# Side-chain changes in a minibinder against bacterial ribosomal protein uS8

The binder covered two patches on uS8, a protein of the bacterial small ribosomal subunit. One combined arginine, tyrosine and threonine side chains on strands and loops. The other ran from the target's N-terminal region to the lysine-bearing start of a helix and its neighboring strands.

Target sequence: MAVHDTIGDFLTIIRNASAARKEKTVTQHSKMRLALLAILKDEGYIADYAEGQNDKGFKTLEITFKYVGSTPAITGIERHSTPGRRLYYGVREIPRVLGGLGVAILTTSKGVMRAREARENGIGGELVCKVW

Starting binder sequence: SLLEEVKNYEGVVKIAKAQIKSLEEKVGESPGDLERYEQFKRLLKEDKKNLKKFVEKYYEKKYGKKLNYKVQ

In silico complex, binder last:
Amino acid sequence: MAVHDTIGDFLTIIRNASAARKEKTVTQHSKMRLALLAILKDEGYIADYAEGQNDKGFKTLEITFKYVGSTPAITGIERHSTPGRRLYYGVREIPRVLGGLGVAILTTSKGVMRAREARENGIGGELVCKVW
Amino acid sequence: SLLEEVKNYEGVVKIAKAQIKSLEEKVGESPGDLERYEQFKRLLKEDKKNLKKFVEKYYEKKYGKKLNYKVQ
């Protein structure tokens, strides 16, 4: 049975909304999505995020996008490990992003973190995405 | 290589198990977390199947004998 790539959907929502110059967008809530947004805000790719609820009482995540002039702060987002092709990297095998100009985000046994944090902890993980 | 695939699937099996454990403790308050819990249960089954496949292929290539590898 095929497993749907719900994180891929999330990243596509962000990529499309940012490219369309939207001020905000709202998505479904999950701990994984929340953890990704925390990293994106801390790295300066989005202006803010907030937890909320929709009209039906379901938890949501609101994303406030960041622009430098007319240019989105997000240049690109690349999905890597997917349900259809699972990609794990040991600590010494984690790919670099643009010589350090972007961020790679992993799922590890200690949680969702940046590649640099995984290296500092001496652990590998599943490569979720790269952002630049 | 077969060894790289074994290492890959050992890694993602470990991650899937960790995700399921984490989500079991907090499932029910976020619709996305229930969805991800069910997703990781399916992924774990597929990851274990692939791990078994690659371990058995690697063993056959290296030793010329069949193995019935039991994934934990």

The 72-residue binder used two helices to cover this surface. Helix 1 lay along target Arg86, Tyr88 and Thr107, while helix 2 extended from target Phe58 and Lys31 past Val3 to Arg86. All structures and effects reported here are a model's predictions and have not been verified by experiment. Each variant was compared with the parent sequence, meaning the best design up to that point.

## L43E

Predicted affinity decreased sharply with L43E. Binder Leu43, in helix 2, had rested against target Val3, Pro83 and Arg86, and the variant could not be placed reliably on the target. In this parent sequence, glutamate apparently did not make up for the loss of leucine's nonpolar packing.

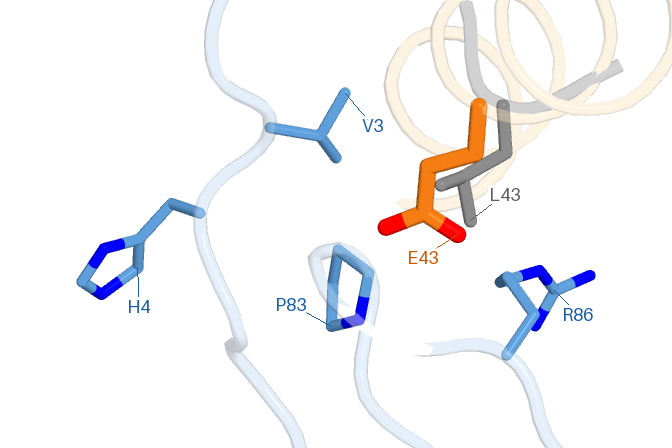
L43E laid onto the parent's pose, with the old side chain in gray, the new one in orange, and target Val3, His4, Pro83 and Arg86 in blue. These views use one predicted model apiece and draw its polar contacts as dashes; some don't hold up in repeat predictions, and the text doesn't count them.

## Q39S

Q39S was predicted to be deleterious. In helix 2, binder Gln39 had touched target Val3 and hydrogen-bonded to the backbone of His4. The model gave no dependable arrangement for the variant. Serine can also form hydrogen bonds, but it was probably too short to reach the target backbone.

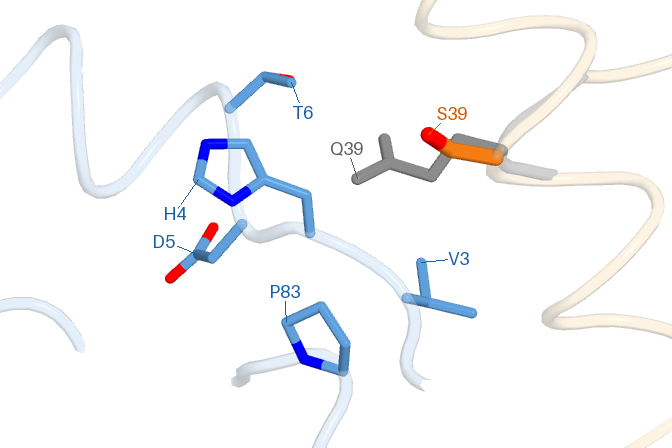
Q39S with target Val3, His4, Asp5, Thr6 and Pro83.

## L43N

With L43N, computed binding went down steeply. Asparagine is close to leucine in size, but its polar amide was probably a poor substitute against target Val3, Pro83 and Arg86, and it offered no charge to pair with the arginine. Its own contacts remained uncertain.

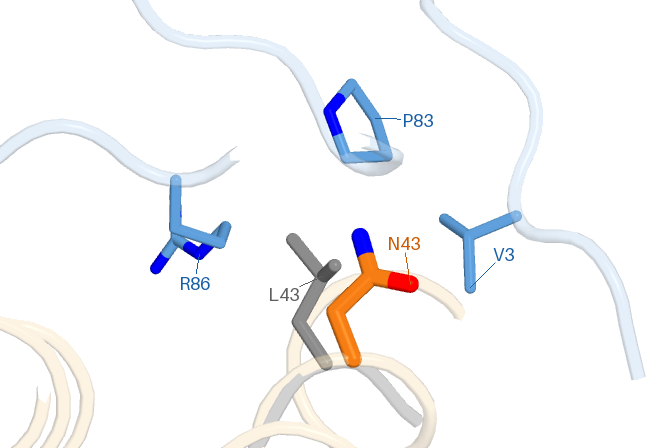
L43N superimposed on the parent's pose, beside target Val3, Pro83 and Arg86.

## N8E and P31Y

The variant carrying N8E and P31Y was far less likely to bind, by the model. Binder Asn8 in helix 1 had hydrogen-bonded to the backbone of target Arg86 and Tyr88, and binder Pro31 at the start of helix 2 had leaned on target Phe58. Glutamate lacks the amide's hydrogen-bond donor, and tyrosine needs more room than proline. Either change could have been responsible, and no trustworthy structure emerged.

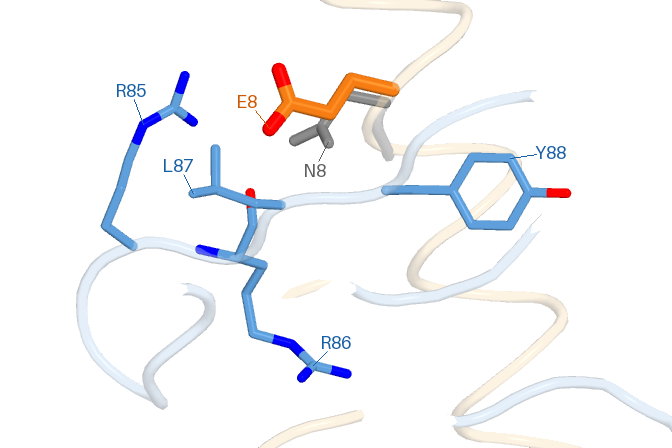
N8E laid onto the parent's pose, with target Arg85, Arg86, Leu87 and Tyr88.

## L43Y

L43Y was predicted to destabilize the complex. The tyrosine still met target Pro83 and Arg86 but no longer reached Val3. Elsewhere, binder Ser30 gained contact with target Lys59, and binder Glu46 formed a salt bridge with target Arg86. However, binder Arg36, Gln39 and Asp47 lost their packing against target Met32, Val3 and Arg86, respectively, suggesting that the larger ring disturbed the seating of helix 2.

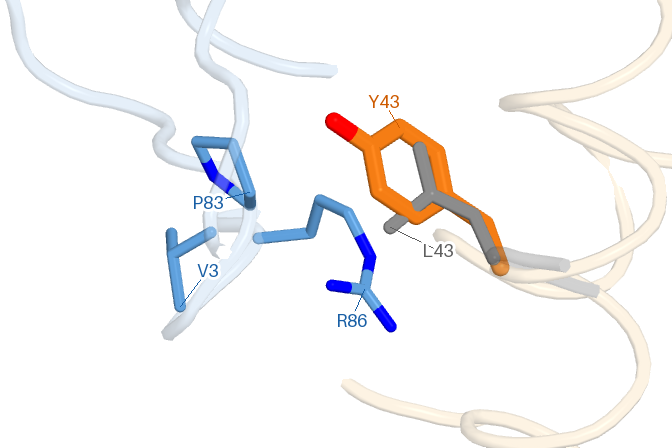
L43Y with target Val3, Pro83 and Arg86.

## I15A

I15A lowered predicted affinity. Binder Ile15, in helix 1, had nestled among target Tyr88, Thr107, Thr108 and Glu126. The variant's position on the target was uncertain, but alanine's single methyl group presumably left much of that space unfilled.

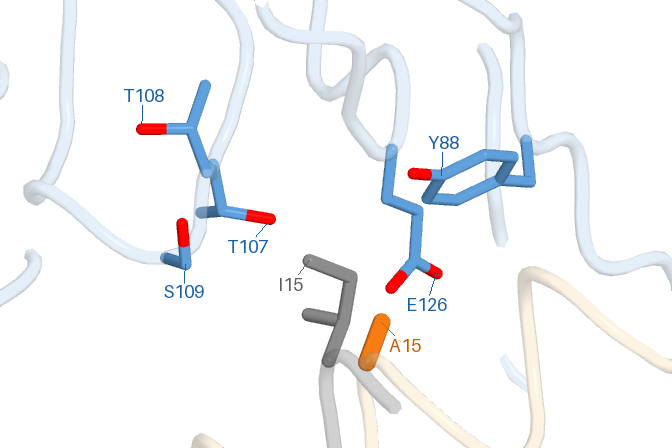
I15A among target Tyr88, Thr107, Thr108, Ser109 and Glu126.

## Y9E

Y9E was predicted to be strongly deleterious. Binder Tyr9, in helix 1, had lain against target Arg86. Although glutamate could in principle pair with arginine, the model found no convincing complex. The aromatic ring may have mattered as a packing surface or as support for the binder's own fold.

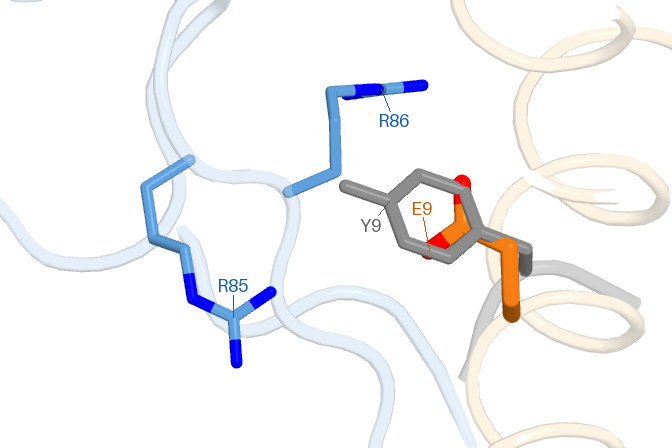
Y9E overlaid on the parent's pose, near target Arg85 and Arg86.

## K7E and N8V

Together, K7E and N8V sent computed binding far down. In helix 1, binder Lys7 had only grazed target Tyr88, whereas Asn8 had held the backbone of target Arg86 and Tyr88 through hydrogen bonds that a valine side chain cannot make. This made N8V the likelier cause, although the variant had no reliable structure and did not separate the two changes.

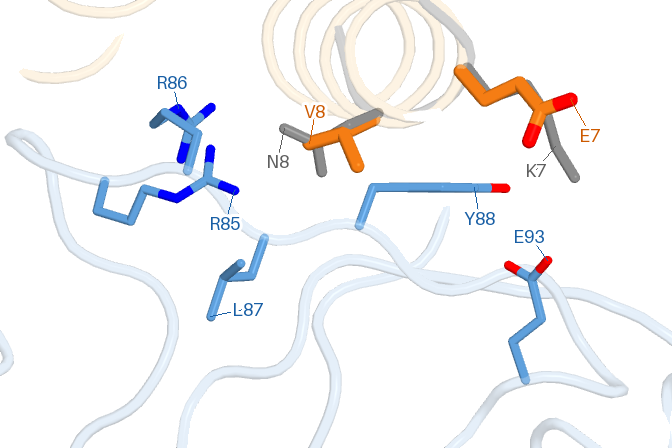
K7E and N8V laid onto the parent's pose, with target Arg85, Arg86, Leu87, Tyr88 and Glu93.

## R42M

R42M was predicted to be roughly neutral. Binder Arg42, in helix 2, had contacted target Val3, and methionine kept that contact while adding target Met1. A long side chain seemed to serve here with or without a charge. The change was not carried forward.

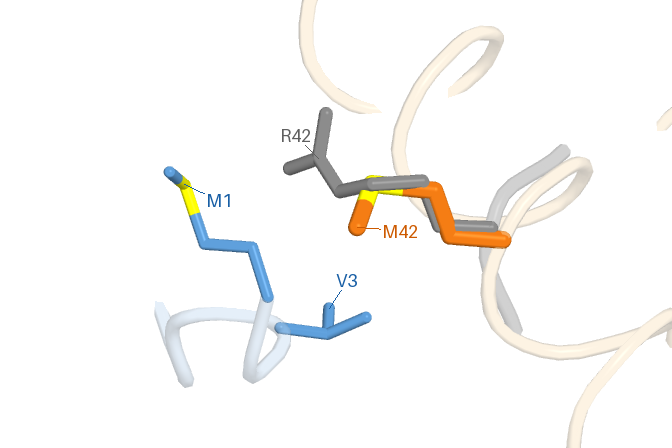
R42M beside target Met1 and Val3.

## K26E

Predicted affinity increased with K26E. Binder Lys26, in the loop between the helices, had made only glancing contact with target Lys31. Glutamate settled against that lysine and formed a salt bridge, so the gain plausibly came from replacing like charges with an attractive pair. This variant became the parent sequence.

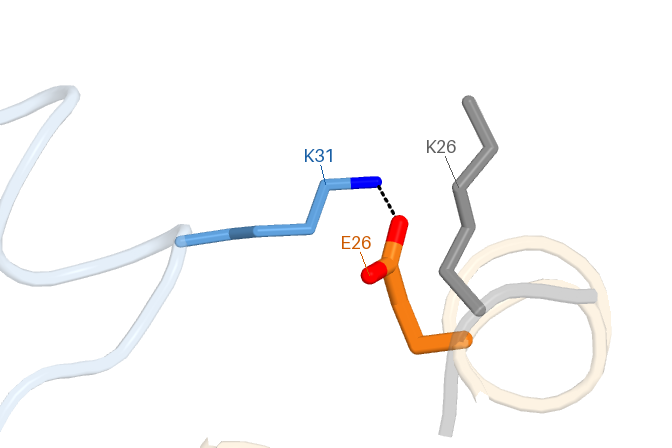
K26E with target Lys31.

## Y9Q

On the new parent sequence, Y9Q was predicted to destabilize the complex severely. Binder Tyr9 had only brushed target Arg86 in this parent, and the variant could not be positioned with confidence, so the contacts did not explain the size of the loss. Since glutamine is uncharged, removal of the ring was the likelier problem in both Y9E and Y9Q.

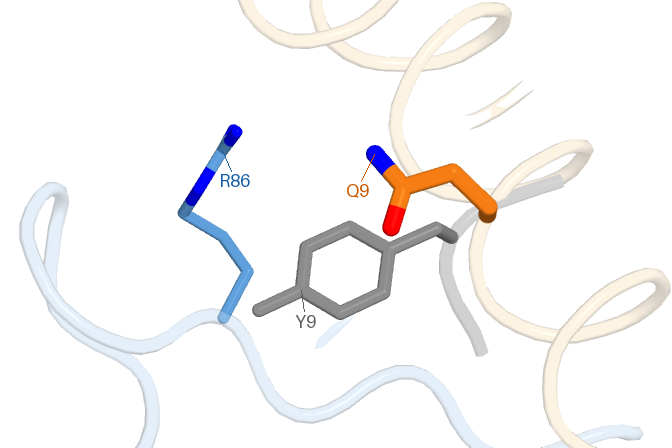
Y9Q next to target Arg86.

## V12D

V12D made the design much less likely to bind, by the model. Binder Val12, in helix 1, had sat against target Arg86, and no well-defined complex was obtained without it. Despite the nearby positive charge, aspartate was probably costly to shield from water, and it also tends to weaken helices.

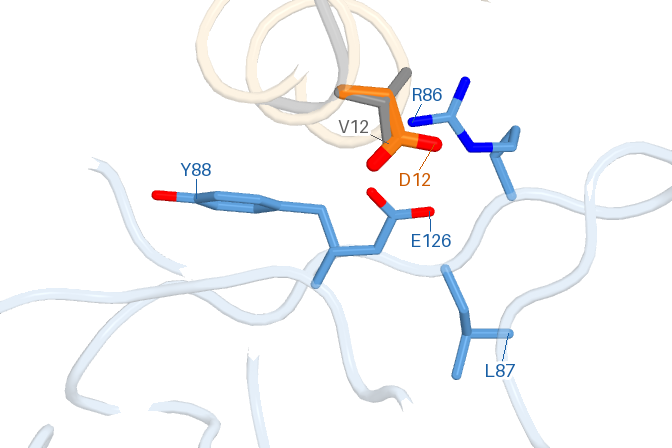
V12D superimposed on the parent's pose, with target Arg86, Leu87, Tyr88 and Glu126.

## D33W and L43I

Combining D33W with L43I caused a large decrease in predicted affinity. In helix 2, binder Asp33 had fitted against target Ser30 and Lys31 and hydrogen-bonded to the Lys31 backbone, while binder Leu43 had covered target Val3, Pro83 and Arg86. Bulky tryptophan cannot accept that hydrogen bond, and isoleucine branches differently from leucine. The new contacts were unresolved, as was each change's share of the loss.

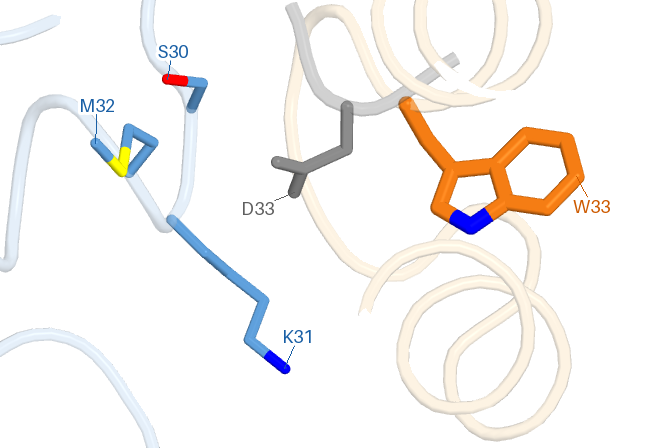
D33W laid onto the parent's pose, with target Ser30, Lys31 and Met32.

## L43N and D47Y

The pair L43N and D47Y was predicted to be highly deleterious. It removed both binder Leu43, which had contacted target Val3, Pro83 and Arg86, and the salt bridge to Arg86 from binder Asp47, one helical turn away. The model did not settle on a binding mode. Because L43N alone had been very damaging in the starting design, the effect of D47Y could not be judged.

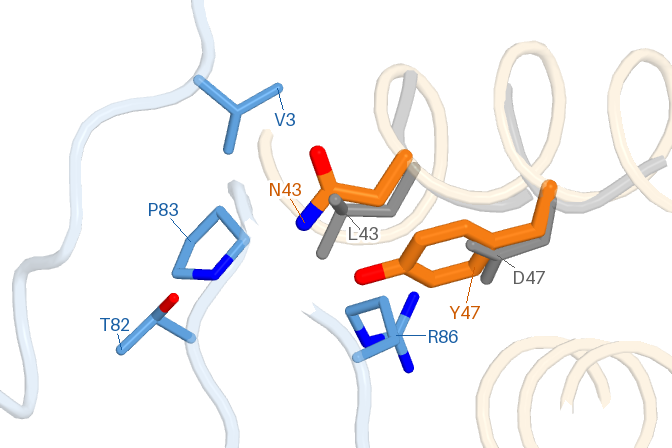
L43N and D47Y overlaid on the parent's pose, with target Val3, Thr82, Pro83 and Arg86.

## D33E

Computed binding dropped markedly with D33E. The change kept the charge and added just one methylene group, yet left the binder's placement in doubt. The fit of binder Asp33 against target Ser30 and Lys31, including its hydrogen bond to the Lys31 backbone, therefore appeared to depend on side-chain length.

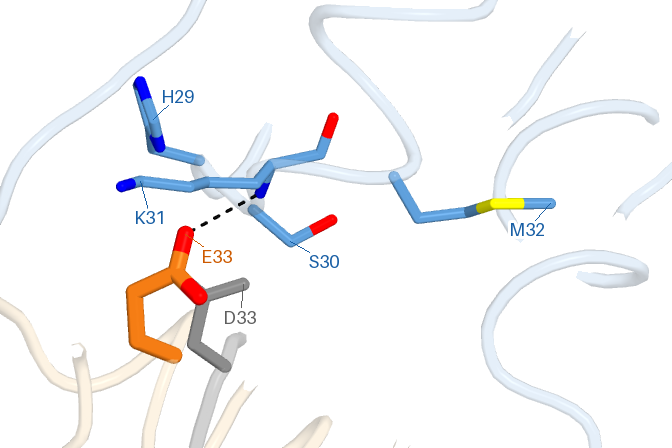
D33E with target His29, Ser30, Lys31 and Met32.

## N8V

N8V by itself greatly decreased predicted affinity. The variant had no credible bound structure, and valine's side chain could not replace the hydrogen bonds from binder Asn8 to the backbone of target Arg86 and Tyr88. This supported the inference that N8V was enough to explain the earlier loss alongside K7E.

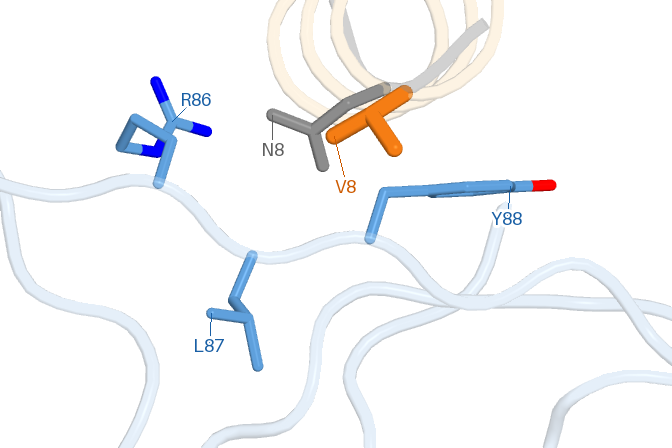
N8V laid onto the parent's pose, beside target Arg86, Leu87 and Tyr88.

## R36E

R36E was predicted to stabilize the complex greatly. Binder Arg36, in helix 2, had rested on target Met32, whereas glutamate hydrogen-bonded to target Ser30. A negative charge probably also suited a segment bearing target Lys31 and Arg33.

Binder Ser22 gained a hydrogen bond to target Lys31, and binder Gln39 gained one to the backbone of target Thr6. In exchange, binder Glu26 lost its packing and salt bridge with Lys31, and binder Asp33 lost its packing there. The variant, carrying K26E and R36E, became the parent sequence.

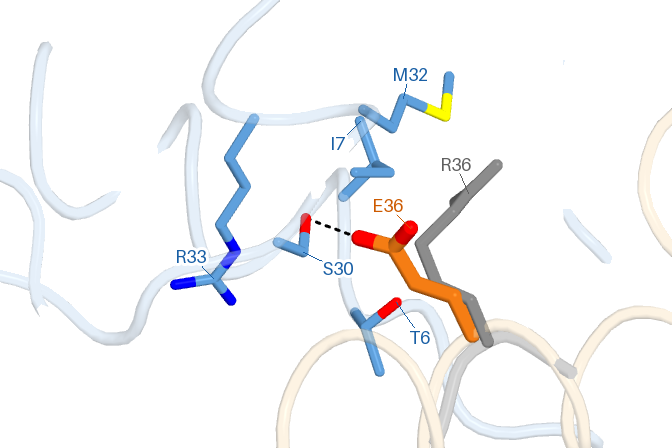
R36E with target Thr6, Ile7, Ser30, Met32 and Arg33.

## G28F and L43E

G28F and L43E together were predicted to be beneficial, and both were kept. In the binder's loop, Gly28 had made no consistent target contact, and Phe28 only skimmed target Lys31. Binder Glu43 gave up leucine's contact with target Val3, retained Pro83 and Arg86, and formed a salt bridge with Arg86, although it lay near the like charge of target Glu126.

The loop also engaged more closely: binder Glu26 touched target Lys31 again, the backbone of binder Val27 hydrogen-bonded to that lysine, and binder Glu29 formed a salt bridge with target Lys59. Binder Ser22 and Gln39 each lost a hydrogen bond, to target Lys31 and Thr6 respectively, and binder Asp33 lost contact with target Ser30.

L43E alone had been strongly deleterious in the prediction for the starting design. K26E, R36E or G28F may have seated the binder so that Glu43 could be accommodated, but neither change in this pair could be credited separately.

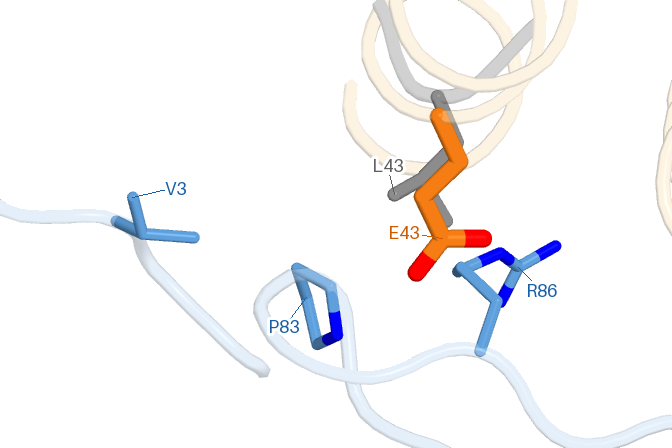
L43E with target Val3, Pro83 and Arg86.

## The design with K26E, G28F, R36E and L43E

The best design overall carried these four changes, and its predicted affinity was far higher than that of the starting design. Its interface was modelled with confidence.

Final binder sequence: SLLEEVKNYEGVVKIAKAQIKSLEEEVFESPGDLEEYEQFKRELKEDKKNLKKFVEKYYEKKYGKKLNYKVQ

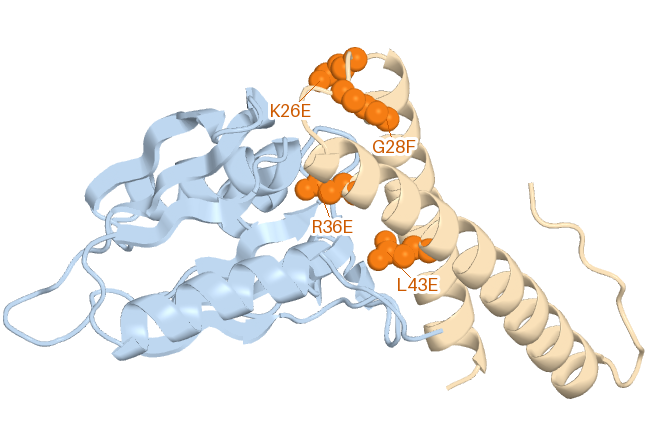
The whole final complex, with the target in pale blue, the binder in pale orange, and the side chains changed by K26E, G28F, R36E and L43E as orange spheres.

## What the predictions favored against uS8

Along binder helix 1, the predictions favored asparagine at position 8 to hydrogen-bond to the backbone of target Arg86 and Tyr88, followed by an aromatic ring at position 9. Branched nonpolar side chains at positions 12 and 15 covered the target surface from Arg86 and Tyr88 to Thr107 and Thr108.

Along binder helix 2, they favored polar and acidic side chains of suitable reach. Position 33 called for a short aspartate at target Lys31, position 36 for glutamate to bond with target Ser30 and the Met32 backbone, and position 39 for glutamine, which in the final model bonded to target Asp5 and the Thr6 backbone. In the binder's loop, glutamate was preferred to lysine at position 26, near target Lys31.

Binder position 43 depended on context. Leucine was the best residue tried in the starting design, while glutamate, in the presence of the other three changes, joined binder Asp47 in pairing with target Arg86. Binder position 42 accepted either arginine or methionine.

The predictions argued against positive charges at binder positions 26 and 36, smaller side chains at 15 and 39, a longer one at 33, aspartate at 12, and asparagine or tyrosine at 43. They also disfavored giving up the amide of Asn8 or the ring of Tyr9, even where an acidic replacement might have seemed a match for a nearby target arginine.